Editing a nanobody against a ureidoglycine aminohydrolase cupin domain

The starting design is a 115-residue nanobody set against an (S)-ureidoglycine aminohydrolase cupin domain-containing protein from Microbacteriaceae. Its CDR2 lies across the target's strands, while CDR1 and CDR3 reach loops, including the C-terminal tail. All structures and binding changes here come from computational modelling of the interface, and none is measured.

Target sequence: MSELLPAGTNAAVRATETGIELEAVPTADVVAGDPRQGIAELGTIGDCEAGIWELREGTTTDTEVDELFVVLSGGATIELLDGPGVEAGTVFEVAAGDVMRLVAGTRTKWTVPDHIRKVYLSEQ

Starting nanobody: EVQLVESGGGLVQAGESLRLSCAASGSIPDFRRTGWYRQPPGKQREGVAAILRGLFKVYAESVKGRFAISKANAKNTVYLQMNSLRPEDTAVYYCKVSKNGRKYWGQGTQVTVSS

Modelled complex:
């Protein structure tokens, strides 16, 4: 496995320009379009993992894990559908520079007009 | 709480294939984070392949294109298909699952590749 910033090294990457192999979002998770996604693995800090994720144009659903992320480029509309303590229909619009927390077990719908690229930190 | 049992190791000749299995027992593990690691003789344990965030498959550079990780949720099992095996792939192979911040390891299965 190729971590770009392995534990125990002093290193940097330009996350906005890191190459990411994209693959189709699983059909069961596609609501509209032909969205593609991928990640680049950064590394770990303690019990958390960090990576760069990109999602291209389309509408998808997902079940979230505990995570903080920052948007590097593009944006998305994120609707909360269900989950612990969730008010269904709550909508967030995120763009470059925004930071968001996702709570484990939350069902979300992501509408991406072009792309979204984010750096995330989540529990392993 | 989660127990993992690896199988499918053995002695093979270079160029042959093996398929490792990792069956979970006790409770259904969170397949959102599952991986295979190996410990070659006299070396530290190293990552081989993983499924990240329940979906994304990643591989060590040394095995990319030859090994394939997969899972069968209905069978509660994770697989490692190892093709075009080389002597340097000789190691004890371990599976690992992460669930709710906890890490679970199998006891390992030996893979030996002779030239």
């Amino acid at each position: 496995m190729s971590e770009l910033l392995p534990a125990g090294t002093n290193a940097a990457v330009r996350a906005t320009e890191t190459g990411i192999e994209l693959e189709a979002v699983p059909t069961a998770d596609v609501v509209a379009g032909d969205p593609r996604q991928g990640i680049a693995e950064l590394g770990t800090i303690g019990d958390c993992e960090a990576g760069i994720w990109e999602l291209r144009e389309g509408t998808t659903t997902d079940t979230e894990v505990d995570e903080l992320f920052v948007v590097l480029s593009g944006g998305a509309t994120i609707e909360l559908l269900d989950g612990p303590g969730v008010e269904a229909g709550t909508v967030f619009e995120v763009a470059a520079g925004d930071v968001m927390r996702l709570v484990a077990g939350t069902r979300t719908k992501w509408t991406v007009p072009d792309h979204i690229r984010k750096v995330y930190l989540s529990e392993q | 709480e989660v127990q993992l049992v690896e199988s499918g190791g053995g002695l093979v000749q270079a160029g042959e294939s093996l398929r490792l299995s990792c069956a979970a027992s006790g409770s259904i593990p969170d397949f959102r984070r599952t991986g295979w690691y190996r410990q070659p003789p006299g070396k530290q344990r190293e990552g081989v392949a993983a499924i990240l965030r329940g979906l994304f498959k990643v591989y060590a550079e040394s095995v990319k294109g030859r090994f394939a990780i997969s899972k069968a949720n209905a069978k509660n099992t994770v697989y490692l298909q190892m093709n075009s095996l080389r002597p340097e792939d000789t190691a004890v192979y371990y599976c690992k699952v992460s669930k709710n911040g906890r890490k679970y390891w199998g006891q390992g299965t030996q893979v030996t590749v002779s030239s």

Numbering is sequential along each chain and follows no antibody scheme. In the binder's CDR2, F56 covers target Q37, G38, I39 and W53, L52 rests on target I39 and E41, and L55 meets target P26. Binder Y37, A50 and V58 gather around target M1. Two salt bridges join binder R33 to target E49 and binder R53 to target E67. This is the first working design, and each round edits whichever design has fared best so far.

Round 1 changes R to L at position 32, R to L at position 53, S to W at position 98 and G to A at position 101. The variant underperforms in silico and is dropped. The edits remove arginines that touched target V65 and paired with target E67, but the variant cannot be placed reliably, so its contacts offer no explanation.

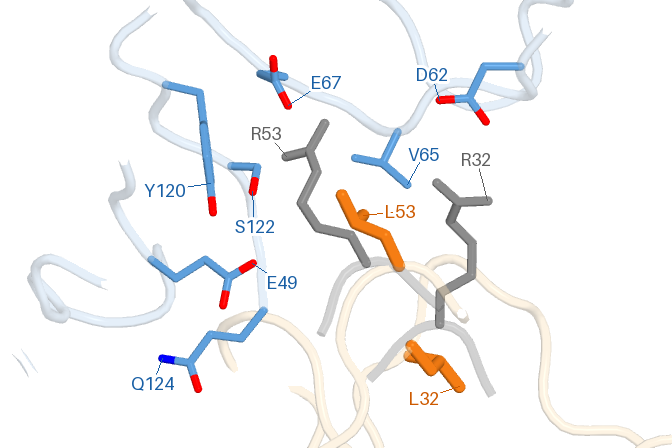
R to L at positions 53 and 32, laid onto the earlier pose near target V65, E67 and Y120, with old side chains gray, new ones orange and target residues blue. Only one of the repeated predictions is pictured each time, with dashes for its possible hydrogen bonds; a bond that most other predictions lack is treated as absent in the text.

Round 2 changes R to N at position 32, G to K at position 54, L to G at position 55 and K to R at position 57. The modelled interaction gets stronger, and this becomes the working design. Binder N32 leaves target V65 to hydrogen bond with the backbone of target Q124, while G55 gives up target P26. Binder K54 forms a salt bridge with target D62, and R53 joins it there, leaving target E67 and the like-charged K118. Better charge pairing is a plausible cause, though no edit is isolated.

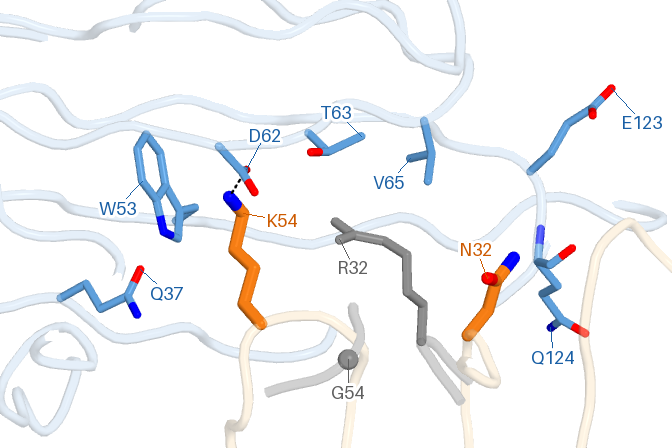
R to N at position 32 and G to K at position 54, with target D62, V65 and Q124.

Round 3 changes F to V at position 56. It outperforms the working design in silico and is kept. Valine still covers target Q37, G38 and I39 but no longer reaches target E23 or W53. Backbone hydrogen bonds appear on either side, from binder K54 to target Q37 and binder R57 to target E23. The smaller, beta-branched residue may let this stretch settle closer to the target.

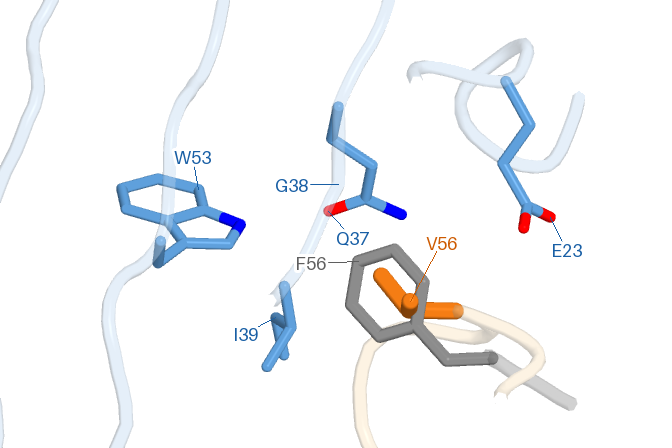
F to V at position 56, with target Q37, G38, I39 and W53.

Round 4 changes N to S at position 32 and L to W at position 52. The modelled interaction gets much weaker, so neither edit is kept. Binder N32 had held target Q124, and L52 had rested on target I39. Serine may be too short or tryptophan too bulky, but with no dependable pose these remain guesses.

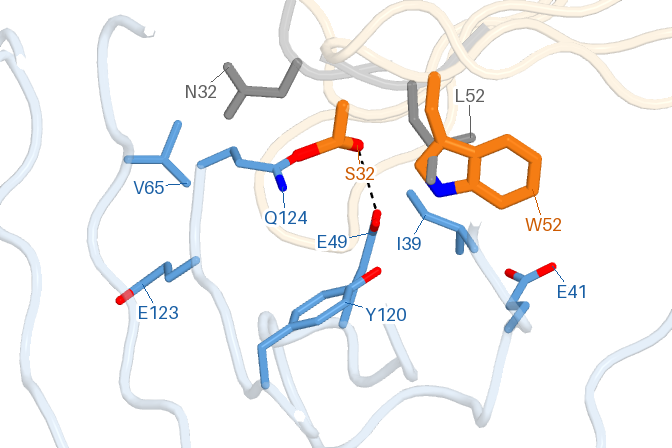
N to S at position 32 and L to W at position 52, with target I39, E41 and Q124.

Round 5 changes N to Q at position 32, A to G at position 50, Y to F at position 59 and G to P at position 101. This set underperforms by a wide margin in silico and is discarded. Binder Q32 and P101 both lose hydrogen bonds to target Q124, and G50 hardly reaches target M1, although F59 gains a backbone bond to it. Looser contact with both ends of the target chain may account for the drop.

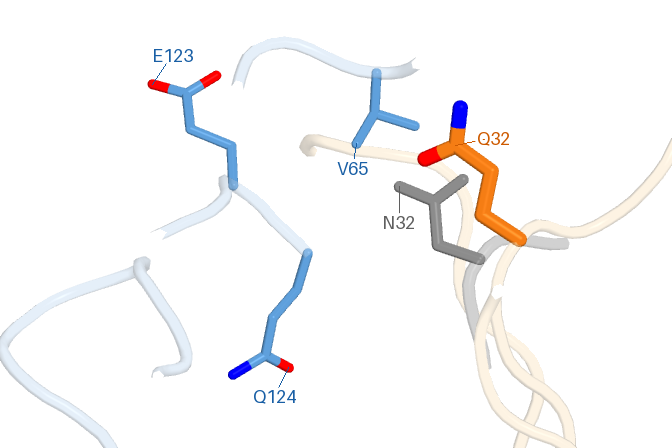
N to Q at position 32, with target V65, E123 and Q124.

Round 6 changes D to F at position 30 and V to L at position 58. The pair outperforms in silico and enters the working design. Binder L58 touches target M1 and E41, as valine did, and the backbone bond to target M1 passes from binder G47 to Y59. Binder N32 loses its hydrogen bond. Leucine may fill the site better, but removing a negative charge at position 30 could also help against this acidic target, even without steady contact.

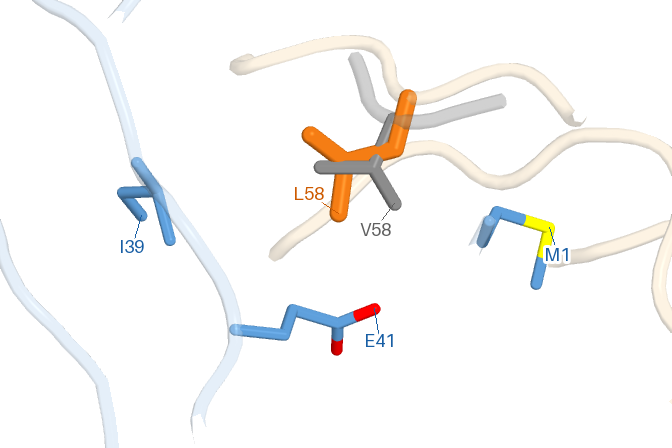
V to L at position 58, with target M1, I39 and E41.

Round 7 changes N to R at position 32 and L to K at position 58. The modelled interaction weakens, and the working design stands. Both new residues hydrogen bond to the target's backbone, but K58 loses the packing against target E41. Binder R33 loses its bridge to target E49, and R53 swings from target D62 back toward E67 and K118. These disturbances seem to outweigh the added bonds.

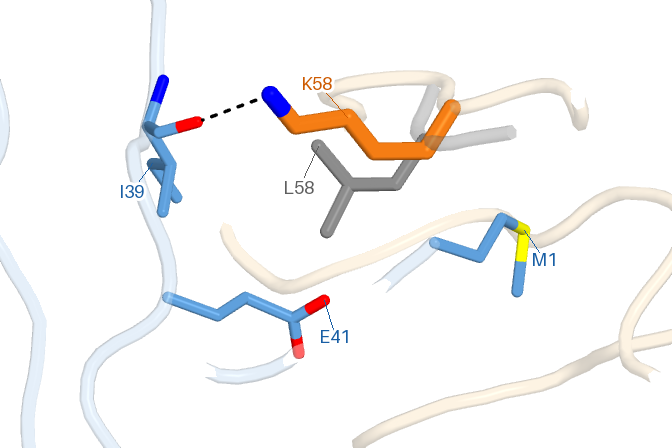
L to K at position 58, with target M1, I39 and E41.

Round 8 changes R to N at position 33 and V to I at position 56. The variant performs about equally in silico and is not adopted. Isoleucine covers the same target residues as valine. Binder N33 gives up salt bridges to target E41 and E49, while a hydrogen bond to target Q124 shifts from binder G101 to N32. Either those bridges contribute little or other changes offset their loss.

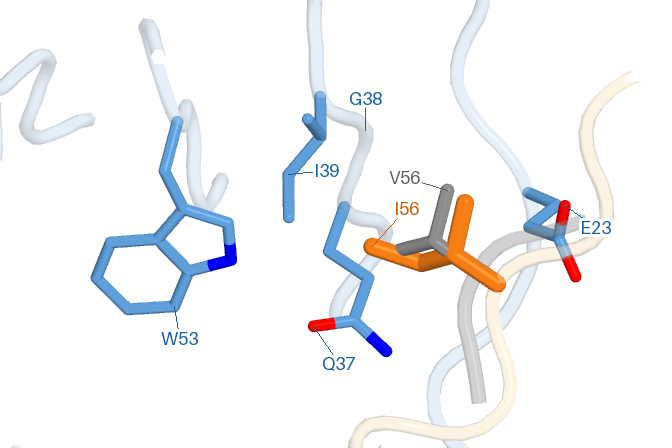
V to I at position 56, with target Q37, G38 and I39.

Round 9 changes R to H at position 53. The modelled interaction is essentially unchanged, so arginine stays. Histidine keeps contact with target V65 but loses the bridge to target D62 and the bond to the T63 backbone. Binder N32 gains hydrogen bonds to target E123 and Q124, perhaps in compensation. A full positive charge at position 53 appears dispensable.

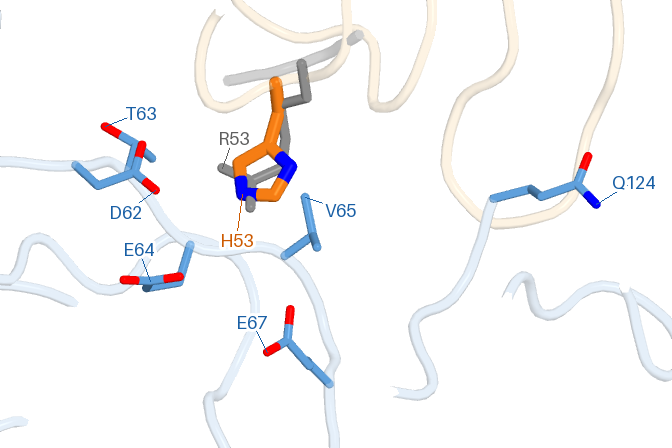
R to H at position 53, with target D62, T63 and V65.

Round 10 changes G to K at position 101. In silico the result is level with the working design, which keeps glycine. Lysine trades a backbone hydrogen bond with target Q124 for packing and a salt bridge with target E123, apparently an even exchange.

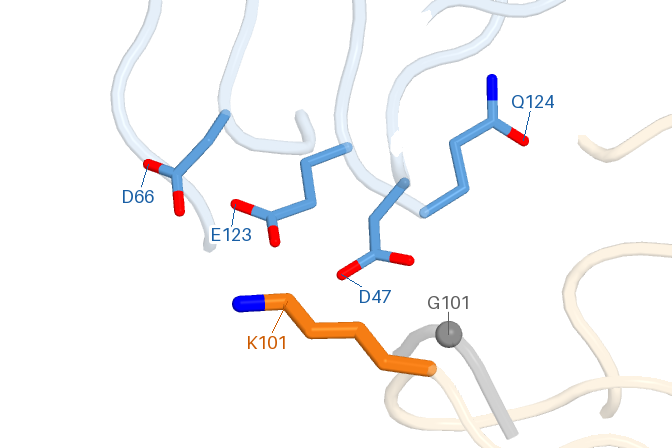
G to K at position 101, with target E123 and Q124.

Round 11 changes G to Q at position 55. It underperforms in silico and is set aside. Glutamine lies against target P26, which glycine only grazed, but binder R53 leaves target D62, T63 and V65 for E67 and K118. The starting design, with leucine here, had a similar arrangement, suggesting that a side chain at position 55 pushes the loop into a less favorable placement.

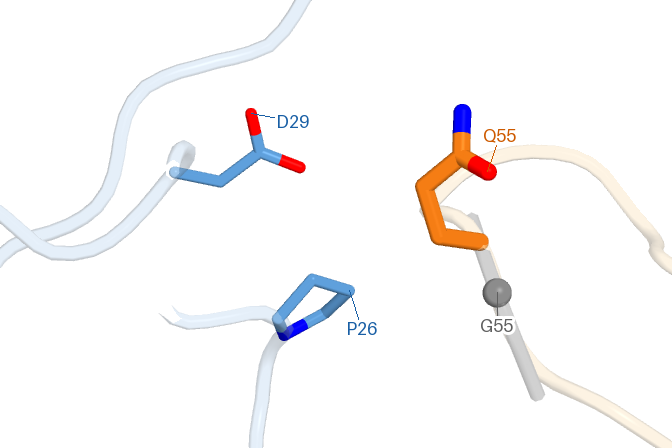
G to Q at position 55, with target P26 and D29.

Round 12 changes L to M at position 52, R to Y at position 57, L to R at position 58 and G to D at position 101. The modelled interaction becomes far weaker, and nothing carries forward. The bridge to target E23 moves from binder position 57 to 58, and R53 again abandons target D62. Binder D101 loses the bond to target Q124 and puts a negative charge near target E123. Any of these could contribute.

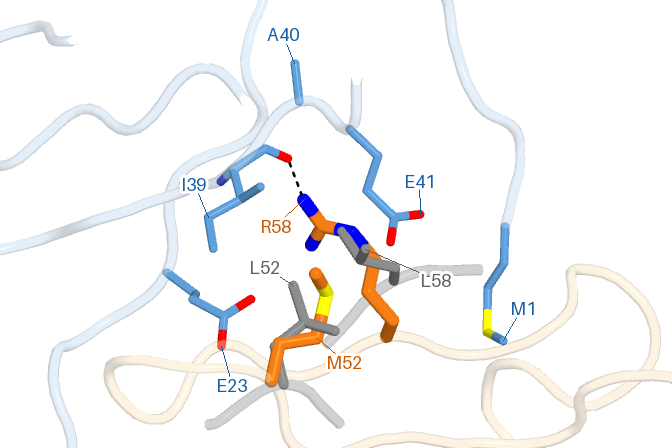
L to R at position 58 and L to M at position 52, with target M1, E23, I39 and E41.

Round 13 changes N to R at position 32, R to H at position 53, K to H at position 54 and K to L at position 99. The combination underperforms in silico and is dropped. Both salt bridges to target D62 vanish, leaving a hydrogen bond from binder H53, and R32 only brushes target Q124. Since H53 alone was tolerated, losing the remaining charged partner of target D62 is a reasonable but unproven explanation.

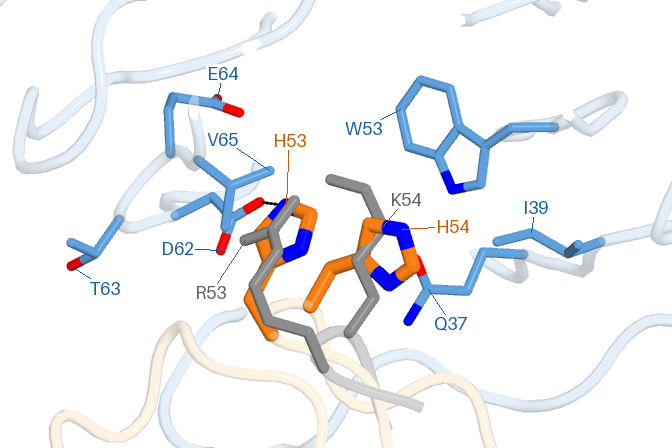
K to H at position 54 and R to H at position 53, with target W53, D62 and V65.

Round 14 changes L to E at position 52 and L to F at position 58. A weaker modelled interaction leaves both leucines in place. Binder E52 still touches target I39 but brings a negative charge near target E41, where repulsion is likely. Binder F58 exchanges target M1 for I39, and R33 loses its bridge to target E49.

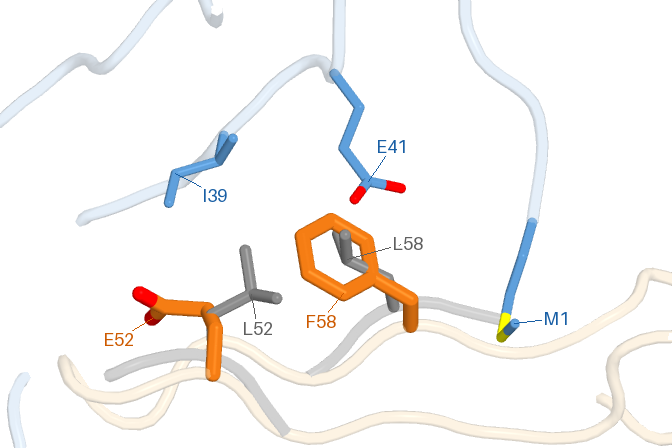
L to F at position 58 and L to E at position 52, with target M1, I39 and E41.

Round 15 changes L to E at position 58 and G to N at position 101. The variant underperforms heavily in silico and is discarded. No trustworthy pose emerges. Leucine had lain against target M1 and E41, so glutamate might both spoil nonpolar packing and introduce repulsion.

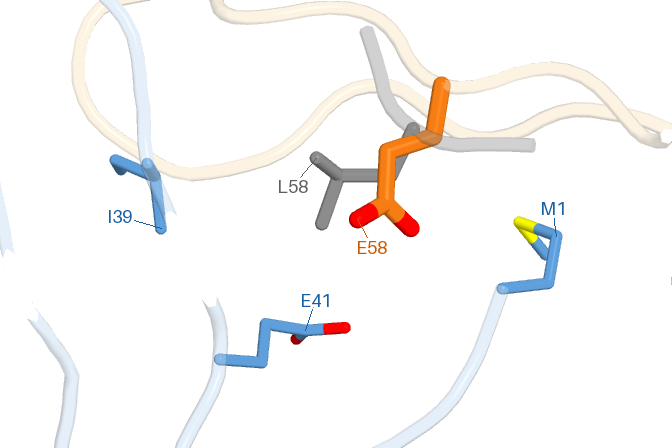
L to E at position 58, with target M1, I39 and E41.

Round 16 changes L to K at position 58 and K to D at position 103. The modelled interaction gets weaker, and the working design is retained. Position 103 makes no lasting contact in either form. As in round 7, binder K58 bonds to the backbone of target I39 and stops packing against E41, while R33 loses target E49. The repetition casts suspicion on K58, although it is never tested alone.

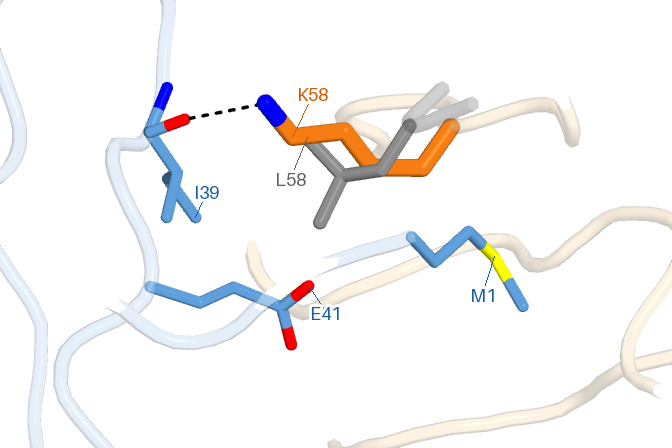
L to K at position 58, with target M1, I39 and E41.

Round 17 changes N to R at position 100 and G to N at position 101. This pair outperforms in silico and is carried forward. Both positions give up backbone bonds to target Q124, but binder R100 lies against target E123 and forms a salt bridge with it, and N32 regains its bond to target Q124. Binder N101 merely skims target D47. A bridge to target E123 brought no gain in round 10, so the benefit may depend on the whole arrangement.

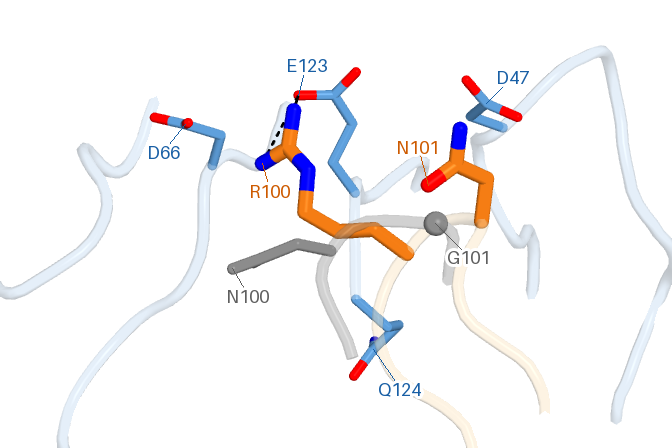
N to R at position 100 and G to N at position 101, with target D47, E123 and Q124.

Round 18 changes R to K at position 33 and K to Y at position 54. The modelled interaction weakens sharply, and both edits are rejected. Binder K33 keeps the bridge to target E41 but not E49. Binder Y54 hydrogen bonds to target E64 and K118, and R53 moves to target E64 and E67. As in round 13, target D62 is left without a salt bridge, which may be the costly change.

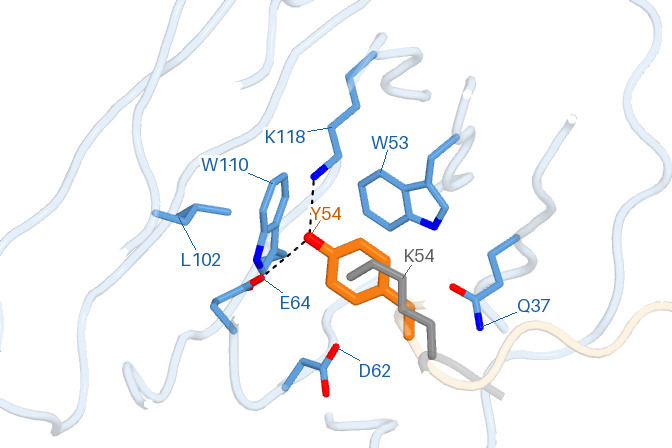
K to Y at position 54, with target W53, D62, E64 and K118.

The best design overall comes from round 17 and far outperforms the start in silico. It carries F30, N32, K54, G55, V56, R57, L58, R100 and N101, and its interface is predicted with confidence.

Final nanobody: EVQLVESGGGLVQAGESLRLSCAASGSIPFFNRTGWYRQPPGKQREGVAAILRKGVRLYAESVKGRFAISKANAKNTVYLQMNSLRPEDTAVYYCKVSKRNRKYWGQGTQVTVSS

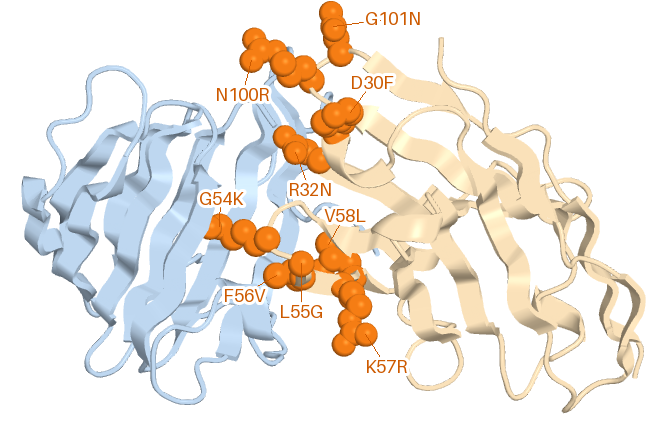
The final complex, with the target pale blue, the binder pale orange and side chains that differ from the start as orange spheres.

The predictions favor a binder with a compact aliphatic center and positive charges around it. CDR2 carries most of the interface. It suits leucine at position 52 against target I39, valine or possibly isoleucine at 56 over target Q37 to I39, and leucine at 58 against target M1 and E41. Glycine is preferred at 55, and the backbone at binder positions 54, 57 and 59 bonds to target Q37, E23 and M1, respectively.

Around that center, the favored design pairs binder K54 and R53 with target D62, R57 with target E23, R100 with target E123, R33 with target E41 and E49, and framework K64 with target E21. Binder N32 supplies a neutral hydrogen bond to the target's tail. Keeping a charged partner for target D62 appears to matter, whereas the arginines at 33 and 53 can each be replaced in some settings.

The predictions disfavor phenylalanine at 56 and glutamine at 55, both tested alone. With less certainty, because the edits came in groups, they also disfavor charged or aromatic residues at 58, tryptophan or glutamate at 52, and the loss of lysine at 54.